Recognition of a charged helical protein by an antibody Fv

A helical surface on which charged and nonpolar side chains lie close together poses a problem of placement. A binder must cover the nonpolar groups without stripping water from neighbouring charges that it cannot pair. The target here, a HEAT repeat domain-containing protein or a portion of one, presented such a surface, along with a loop at its C-terminal end.

Target sequence: MSERSKRMIEEYLKNIDELDQDLAVREIAATRLWETGDSKNQAIAEEIWKLLGTSEEEVEELKRNYVPKK

Starting Fv, VH and VL: VH: EVQLVESGGGLVQPGGSLRLSCAASGFTLSSFGMNWVRQAPGKGLEWVSYILGIRDRAYYADSVKGRFTISRDNAKNSLYLQMNSLRAEDTAVYYCARFSIGDGDDDDDDPFKYWGQGTLVTVSS VL: DIVMTQSPLSLPVTPGEPASISCRSSQSLVNEFGITFLDWYLQKPGQSPQLLIYLVSDRASGVPDRFSGSGSGTDFTLKISRVEAEDVGVYYCMQFLKPPTFGQGTRLEIK

Folding the sequences together gives this model.
Amino acid sequence: MSERSKRMIEEYLKNIDELDQDLAVREIAATRLWETGDSKNQAIAEEIWKLLGTSEEEVEELKRNYVPKK
Amino acid sequence: EVQLVESGGGLVQPGGSLRLSCAASGFTLSSFGMNWVRQAPGKGLEWVSYILGIRDRAYYADSVKGRFTISRDNAKNSLYLQMNSLRAEDTAVYYCARFSIGDGDDDDDDPFKYWGQGTLVTVSS
Amino acid sequence: DIVMTQSPLSLPVTPGEPASISCRSSQSLVNEFGITFLDWYLQKPGQSPQLLIYLVSDRASGVPDRFSGSGSGTDFTLKISRVEAEDVGVYYCMQFLKPPTFGQGTRLEIK
């Protein structure tokens, strides 16, 4: 395996790890924004869920679990 | 009413293992993202681990990655932290927590309802 | 990691007087949607942490309006307009733009 190929694999694995961290943090952020009950925050939460690839079924479950502030 | 209760803390030698438990009541634990946060004696708070609510996926602070494993048991409505290869710097009170802002639907205004009382882990020769 | 730096670390206050706690992050806490991910927690003596302020300035349920949060980017402030005896404890700022990190804490005491 060439040194170029080793560097490409290492960079790929680093990018996956960074994406994994981003997914966790963005899911925390989206649920917190949803819970605020503010329409602007909730629209952002839905955009974050869309960017995360969250299915419509999963979004419905998240909305049921994270009841907005009154 | 929402409640989280940690257990399983104790004295352990360096290199040893310990499993912490967090029993939830008042909500279905597996439906929510859950955290472990620790606090060394006389020190500040440190996030340790997170497990996703709708995806069974976990994330860890660099200081514990490869040594600690977060998990849950739906039948017991419980969250766990398996701690291996323990070090002196892992000595802390460990809290389980649900990072929620809360609302009026969750009973009263208990400011602690999404945090357990903590369980002490001491790693010492 | 994003480093959170609080000042002061010790804050003796006369009851009825205002208090101010500063929190600075090593990088901006604003995401691509313009949301700033900063919370404040209070840990009273012998108790678990409790959420005080979320998203810079929003009070958690049951938190008195004498508590207020402000700031933007990397500089944040928690203010207590009139300190009461039950406000004693350690105040932590926390960011969650990246994996969560806390400030080192500000101990508020009655002098």
């Amino acid at each position: 395996m060439s040194e170029r190929s080793k560097r490409m694999i290492e960079e790929y694995l680093k990018n996956i790890d960074e994406l994994d961290q981003d997914l966790a943090v963005r899911e925390i952020a989206a649920t917190r924004l949803w819970e605020t009950g503010d329409s602007k925050n909730q629209a952002i939460a839905e955009e974050i869920w869309k960017l995360l690839g969250t299915s419509e079924e999963e979004v419905e479950e998240l909305k049921r679990n994270y009841v907005p502030k009154k | 009413e929402v409640q989280l209760v940690e257990s399983g803390g104790g004295l352990v030698q360096p290199g040893g293992s310990l499993r912490l438990s967090c029993a939830a009541s008042g909500f279905t634990l597996s439906s929510f993202g859950m955290n472990w946060v620790r606090q060394a004696p006389g020190k500040g708070l440190e996030w340790v681990s997170y497990i996703l609510g709708i995806r069974d996926r976990a994330y860890y602070a660099d200081s514990v990655k490869g040594r600690f494993t977060i998990s849950r048991d739906n039948a017991k409505n419980s969250l766990y932290l398996q701690m291996n290869s323990l070090r002196a710097e892992d000595t802390a009170v460990y809290y389980c927590a649900r990072f929620s802002i809360g609302d009026g639907d969750d009973d009263d205004d208990d400011p602690f309802k999404y945090w357990g009382q903590g369980t002490l882990v001491t790693v010492s020769s | 990691d994003i480093v959170m730096t609080q000042s002061p670390l010790s804050l003796p206050v006369t009851p009825g007087e205002p208090a101010s706690i500063s929190c600075r992050s090593s990088q901006s806490l604003v995401n691509e949607f313009g949301i700033t991910f900063l919370d404040w927690y209070l840990q009273k003596p012998g108790q678990s942490p409790q959420l005080l302020i979320y998203l810079v300035s929003d009070r958690a349920s049951g938190v008195p309006d004498r508590f207020s949060g402000s700031g933007s980017g990397t500089d944040f402030t928690l203010k207590i307009s009139r300190v009461e005896a039950e406000d004693v404890g350690v105040y932590y700022c926390m960011q969650f733009l990246k994996p969560p990190t806390f400030g080192q804490g500000t101990r508020l005491e009655i002098k």

All structures and binding effects described here were computed, and none was measured. Residues labelled VH or VL belong to the antibody and are numbered sequentially along each chain, not by an antibody convention. Each mutant was made from, and compared with, the best design up to that point, called the reference.

1. VL F33L shortened a CDR-L1 side chain whose ring lay against target Ile44, Glu47, Ile48 and Leu51. In terms of predicted binding, it was a step backward from the reference and was not kept. The mutant could not be placed on the target with confidence, so its contacts were unknown. Leucine, though equally nonpolar in character, may have covered less of this helical face.

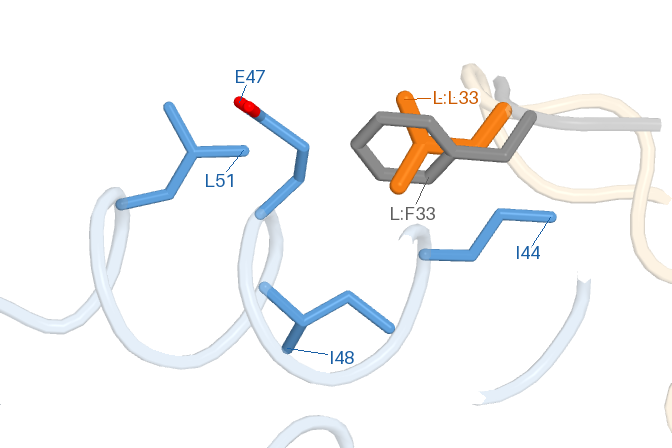
VL F33L, with the old side chain in gray, the new one in orange, and target Ile44, Glu47, Ile48 and Leu51 in blue. These views use one predicted model apiece and draw its polar contacts as dashes; a bond that most other predictions lack is treated as absent in the text.

2. VL S61A removed the hydroxyl from a CDR-L2 serine that only grazed target Lys69. The computed verdict on this change was neutral for binding, and the reference stood. Alanine made no lasting contact with the target, which suggested that the serine had contributed little at this edge of the interface.

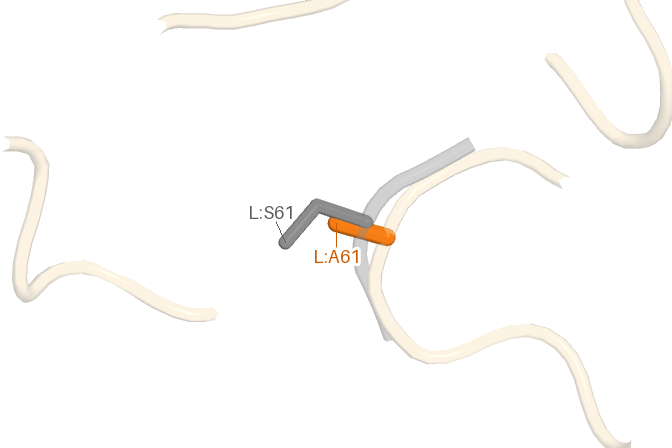
VL S61A, with no target residue near enough to be drawn.

3. VH F99K put a positive charge in place of a CDR-H3 ring that lay just within reach of target Arg32 and Glu35. The mutant was predicted to be strongly affinity-lowering and was discarded. No reliable binding geometry emerged. The ring's faint contacts did not explain so large a loss, although repulsion from target Arg32 or disturbed packing beneath the loop might have contributed.

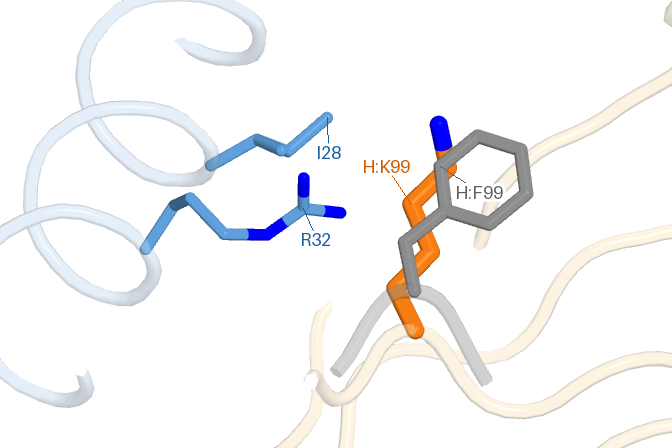
VH F99K beside target Ile28 and Arg32.

4. VL Y54K replaced a framework tyrosine that formed a hydrogen bond with target Lys69. For modelled binding, this was a large step backward, and the tyrosine stayed. The mutant's position on the target was uncertain. A tyrosine hydroxyl can accept a hydrogen bond from lysine, whereas another charged lysine cannot, so the mutation probably exchanged an attraction for a repulsion.

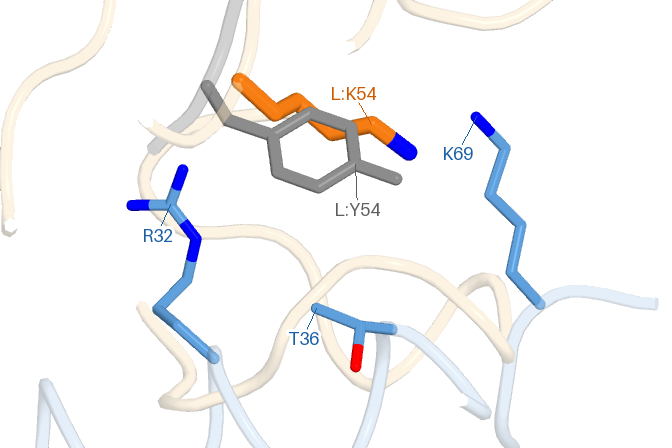
VL Y54K, overlaid on the reference pose, with target Arg32, Thr36 and Lys69.

5. VH Y59K altered a CDR-H2 tyrosine that rested on target Gln21 and Ala24. The change was computed to be severely destabilizing for binding and was dropped. No trustworthy arrangement of the complex was obtained. Although this stretch of target helix was acidic, a flexible cation apparently could not make up for the packing surface of a ring.

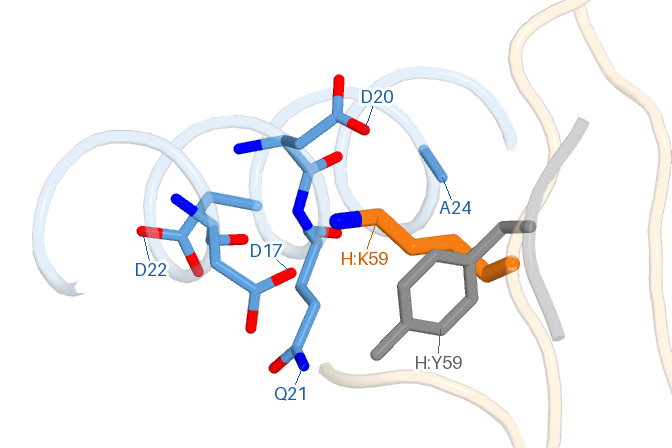
VH Y59K, overlaid on the reference pose, with target Asp17, Asp20, Gln21, Asp22 and Ala24.

6. VH L52M exchanged a branched CDR-H2 side chain, in contact with target Glu27, for a longer, unbranched one. This mutant was predicted to be affinity-enhancing and became the reference. Methionine still touched target Glu27. Elsewhere, VL Leu55 came against target Arg32, and VH Arg55 lost its salt bridge to target Glu27. The more pliable side chain may have let the Fv settle into a better overall fit.

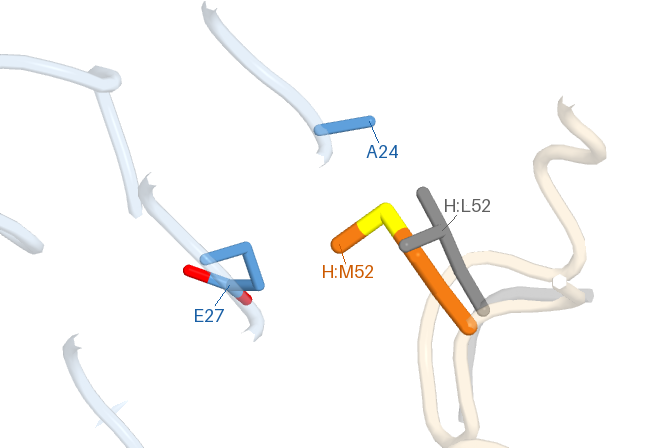
VH L52M beside target Ala24 and Glu27.

7. VL Y54M changed the framework tyrosine, which now leaned on target Arg32 as well as hydrogen bonding to target Lys69. Predicted binding fell back from that of the reference, which was retained. Methionine lay against target Arg32, Thr36 and Lys69. VH Phe99 gained a backbone hydrogen bond to target Arg32, VL Asp58 paired with target Lys69, and VH Ile101 traded contact with that arginine for the lysine. These additions seemingly did not repay the loss of the ring and its hydroxyl, which VL Y54K had also removed.

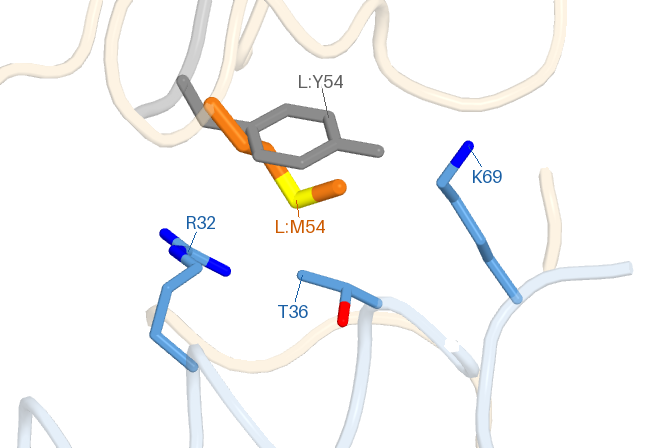
VL Y54M among target Arg32, Thr36 and Lys69.

8. VH G102S added a small polar side chain to a CDR-H3 glycine that scarcely reached target Lys69. The computed verdict was stabilizing for binding, and the mutation joined VH L52M in the reference. Serine lay against that lysine and formed a hydrogen bond to the backbone of target Val67, while VL Arg59 lost a backbone hydrogen bond to target Lys69. The gain plausibly came from a closer hold of CDR-H3 on the target's terminal loop.

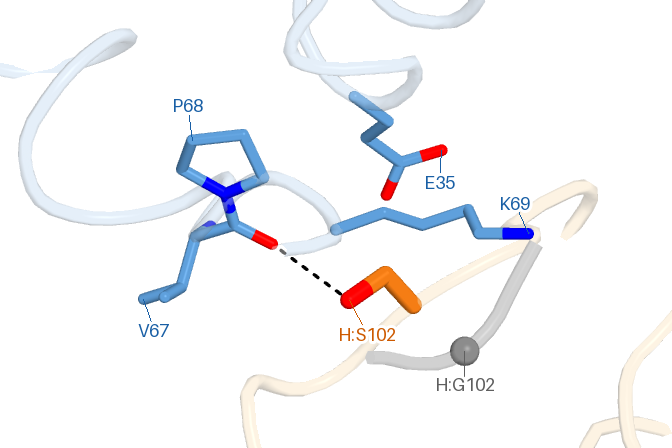
VH G102S with target Glu35, Val67, Pro68 and Lys69.

9. VL E32P substituted proline for a CDR-L1 glutamate that formed a salt bridge with target Arg26. The mutant was modelled as affinity-lowering and was set aside. Proline found no steady partner, and the salt bridge from VL Lys98 to target Asp22 also disappeared. A close approach of like charges, VH Asp62 and target Asp17, was relieved, but the missing carboxylate and proline's restricted backbone probably counted for more.

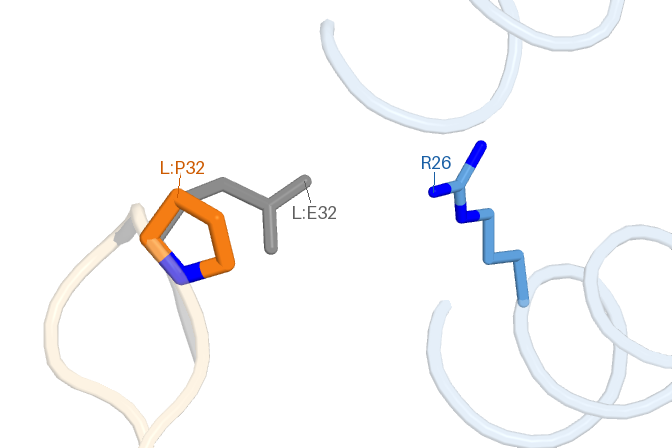
VL E32P opposite target Arg26.

10. VL F37K placed lysine where a CDR-L1 phenylalanine covered target Ala29. In expected binding, the mutant fell far behind the reference and was not pursued. Its contacts could not be assigned with confidence. An alanine on a helix leaves room for a large nonpolar partner but offers nothing to an ammonium group, so burying a charge here was probably costly.

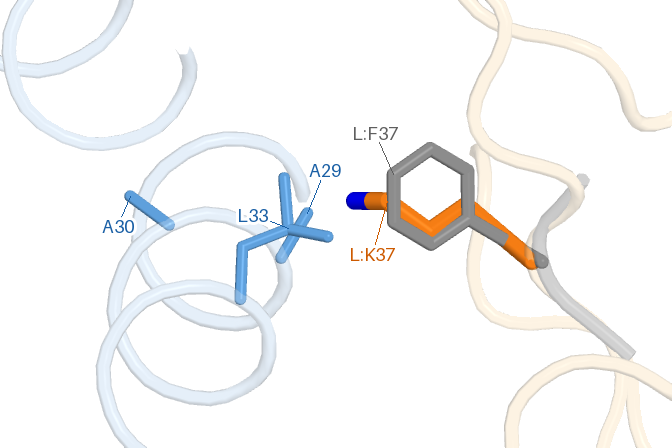
VL F37K, overlaid on the reference pose, with target Ala29, Ala30 and Leu33.

11. VL P99V replaced a CDR-L3 proline that sat against target Gln21 and Val25. The change was computed to be about neutral for binding, so proline remained. Valine touched only the glutamine, and VL Lys98 lost its salt bridge to target Asp22. Those losses appeared inexpensive, which suggested that the same salt bridge had not been the main cost of VL E32P.

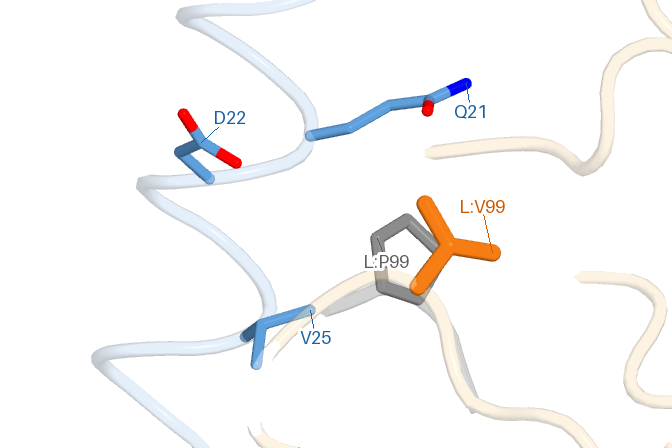
VL P99V near target Gln21, Asp22 and Val25.

12. VH F112P introduced proline near the end of CDR-H3, where phenylalanine had no persistent contact with the target. The mutant was predicted to be affinity-enhancing and became the reference, with VH L52M+G102S carried along. Proline made no persistent contact either, so the interface did not explain the result. An effect on the shape or stiffness of the loop was possible but conjectural.

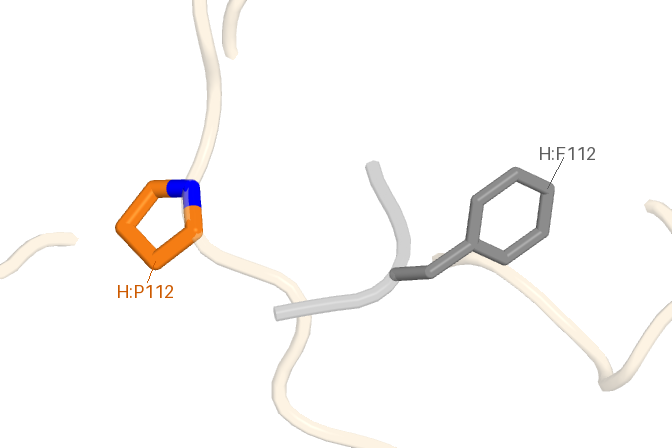
VH F112P, with the earlier Fv overlaid on the mutant's pose and no target residue near enough to be drawn.

13. VH R55L removed the charge from a CDR-H2 position where arginine formed a salt bridge with target Glu58. In terms of predicted binding, it was a large step backward, and the reference was unchanged. Leucine touched the glutamate but could not pair with its charge. VH Tyr50 also lost contact with target Ala24, and VH Arg57 its salt bridge to target Asp20, suggesting that the replaced arginine had helped to anchor the loop.

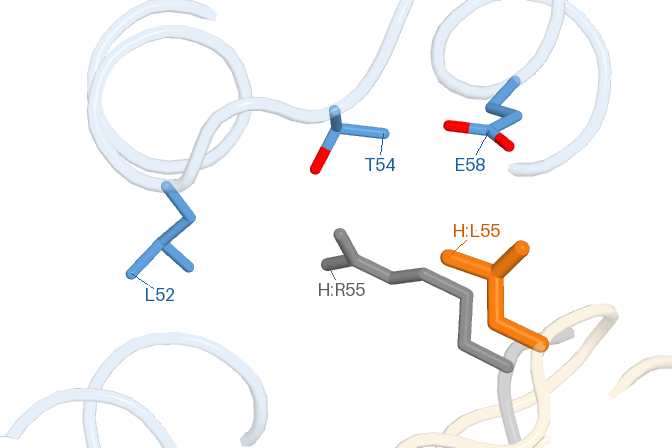
VH R55L with target Leu52, Thr54 and Glu58.

14. VH R55I replaced the same partner of target Glu58 with a β-branched hydrocarbon side chain. The modelled verdict was strongly destabilizing for binding, and arginine was kept. Isoleucine hardly reached the glutamate, and VH Tyr50 again parted from target Ala24. Similar losses with two nonpolar shapes pointed to arginine's charge and length as the likely requirements.

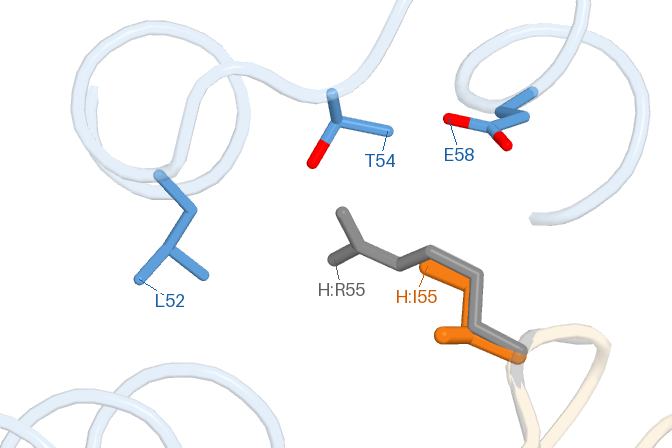
VH R55I with target Leu52, Thr54 and Glu58.

15. VH S31F enlarged a CDR-H1 residue that touched target Asn65 and made a backbone hydrogen bond to it. The mutant was computed to be affinity-lowering and was not adopted. Phenylalanine lay against target Glu61 and Asn65, the backbone hydrogen bond moved to target Tyr66, and VH Ile54 lost contact with target Glu61. The ring seemed to win its place at the expense of existing interactions.

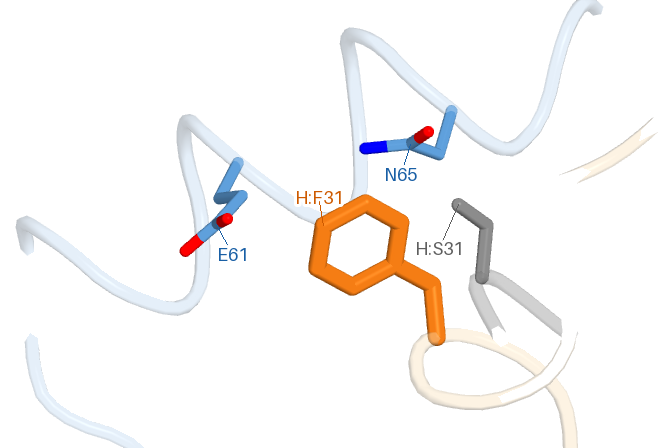
VH S31F beside target Glu61 and Asn65.

16. VL I35F put an aromatic ring where a CDR-L1 isoleucine fitted against target Leu33 and Ile44. Predicted binding dropped far below that of the reference, and isoleucine was retained. Phenylalanine kept those contacts and also reached target Asn41, while VH Lys65 lost a salt bridge to target Asp17. The local contacts did not account for the drop, but the added bulk may have shifted the whole Fv.

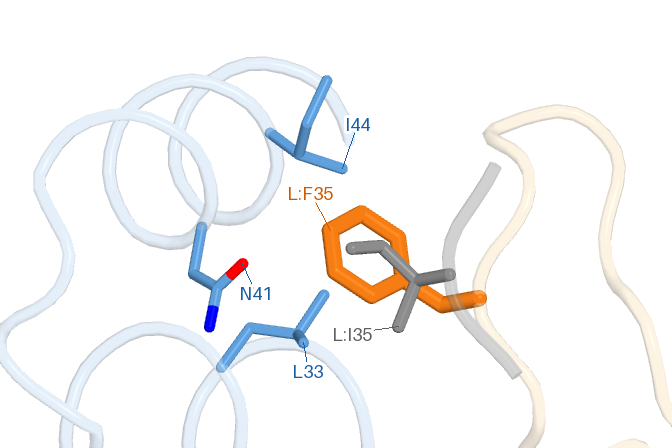
VL I35F among target Leu33, Asn41 and Ile44.

The best design overall was VH L52M+G102S+F112P, with VL unchanged. It was predicted to bind far better than the starting Fv, although its interface was modelled with only moderate confidence.

Final Fv: VH: EVQLVESGGGLVQPGGSLRLSCAASGFTLSSFGMNWVRQAPGKGLEWVSYIMGIRDRAYYADSVKGRFTISRDNAKNSLYLQMNSLRAEDTAVYYCARFSISDGDDDDDDPPKYWGQGTLVTVSS VL: DIVMTQSPLSLPVTPGEPASISCRSSQSLVNEFGITFLDWYLQKPGQSPQLLIYLVSDRASGVPDRFSGSGSGTDFTLKISRVEAEDVGVYYCMQFLKPPTFGQGTRLEIK

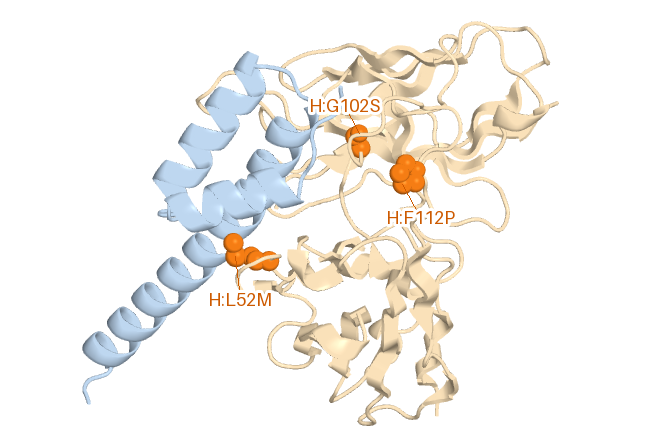
The final complex, with the target in pale blue, the Fv in pale orange, and the side chains of VH L52M+G102S+F112P as orange spheres.

The predictions favored nonpolar side chains of closely matched size on the target's helices: rings at VL Phe33 over target Ile44 and Ile48, VL Phe37 over target Ala29 and VH Tyr59 over target Ala24, with the smaller VL Ile35 against target Leu33. They also favored specific partners for target charges: VH Arg55 for target Glu58, VL Glu32 for target Arg26 and VL Tyr54 for target Lys69. The pairings of VL Asp39 with target Arg32 and VH Ser100 with target Glu35 were present at both start and finish, but went untested.

Predicted gains came from a flexible methionine at VH 52, a small hydrogen-bonding serine at VH 102 and, for unclear reasons, proline at VH 112. The changes to avoid, by the same predictions, were lysine in place of aromatic residues (including the lightly engaged VH Phe99), nonpolar replacements for VH Arg55, VL Glu32 or VL Tyr54, and aromatic bulk at VH 31 or VL 35.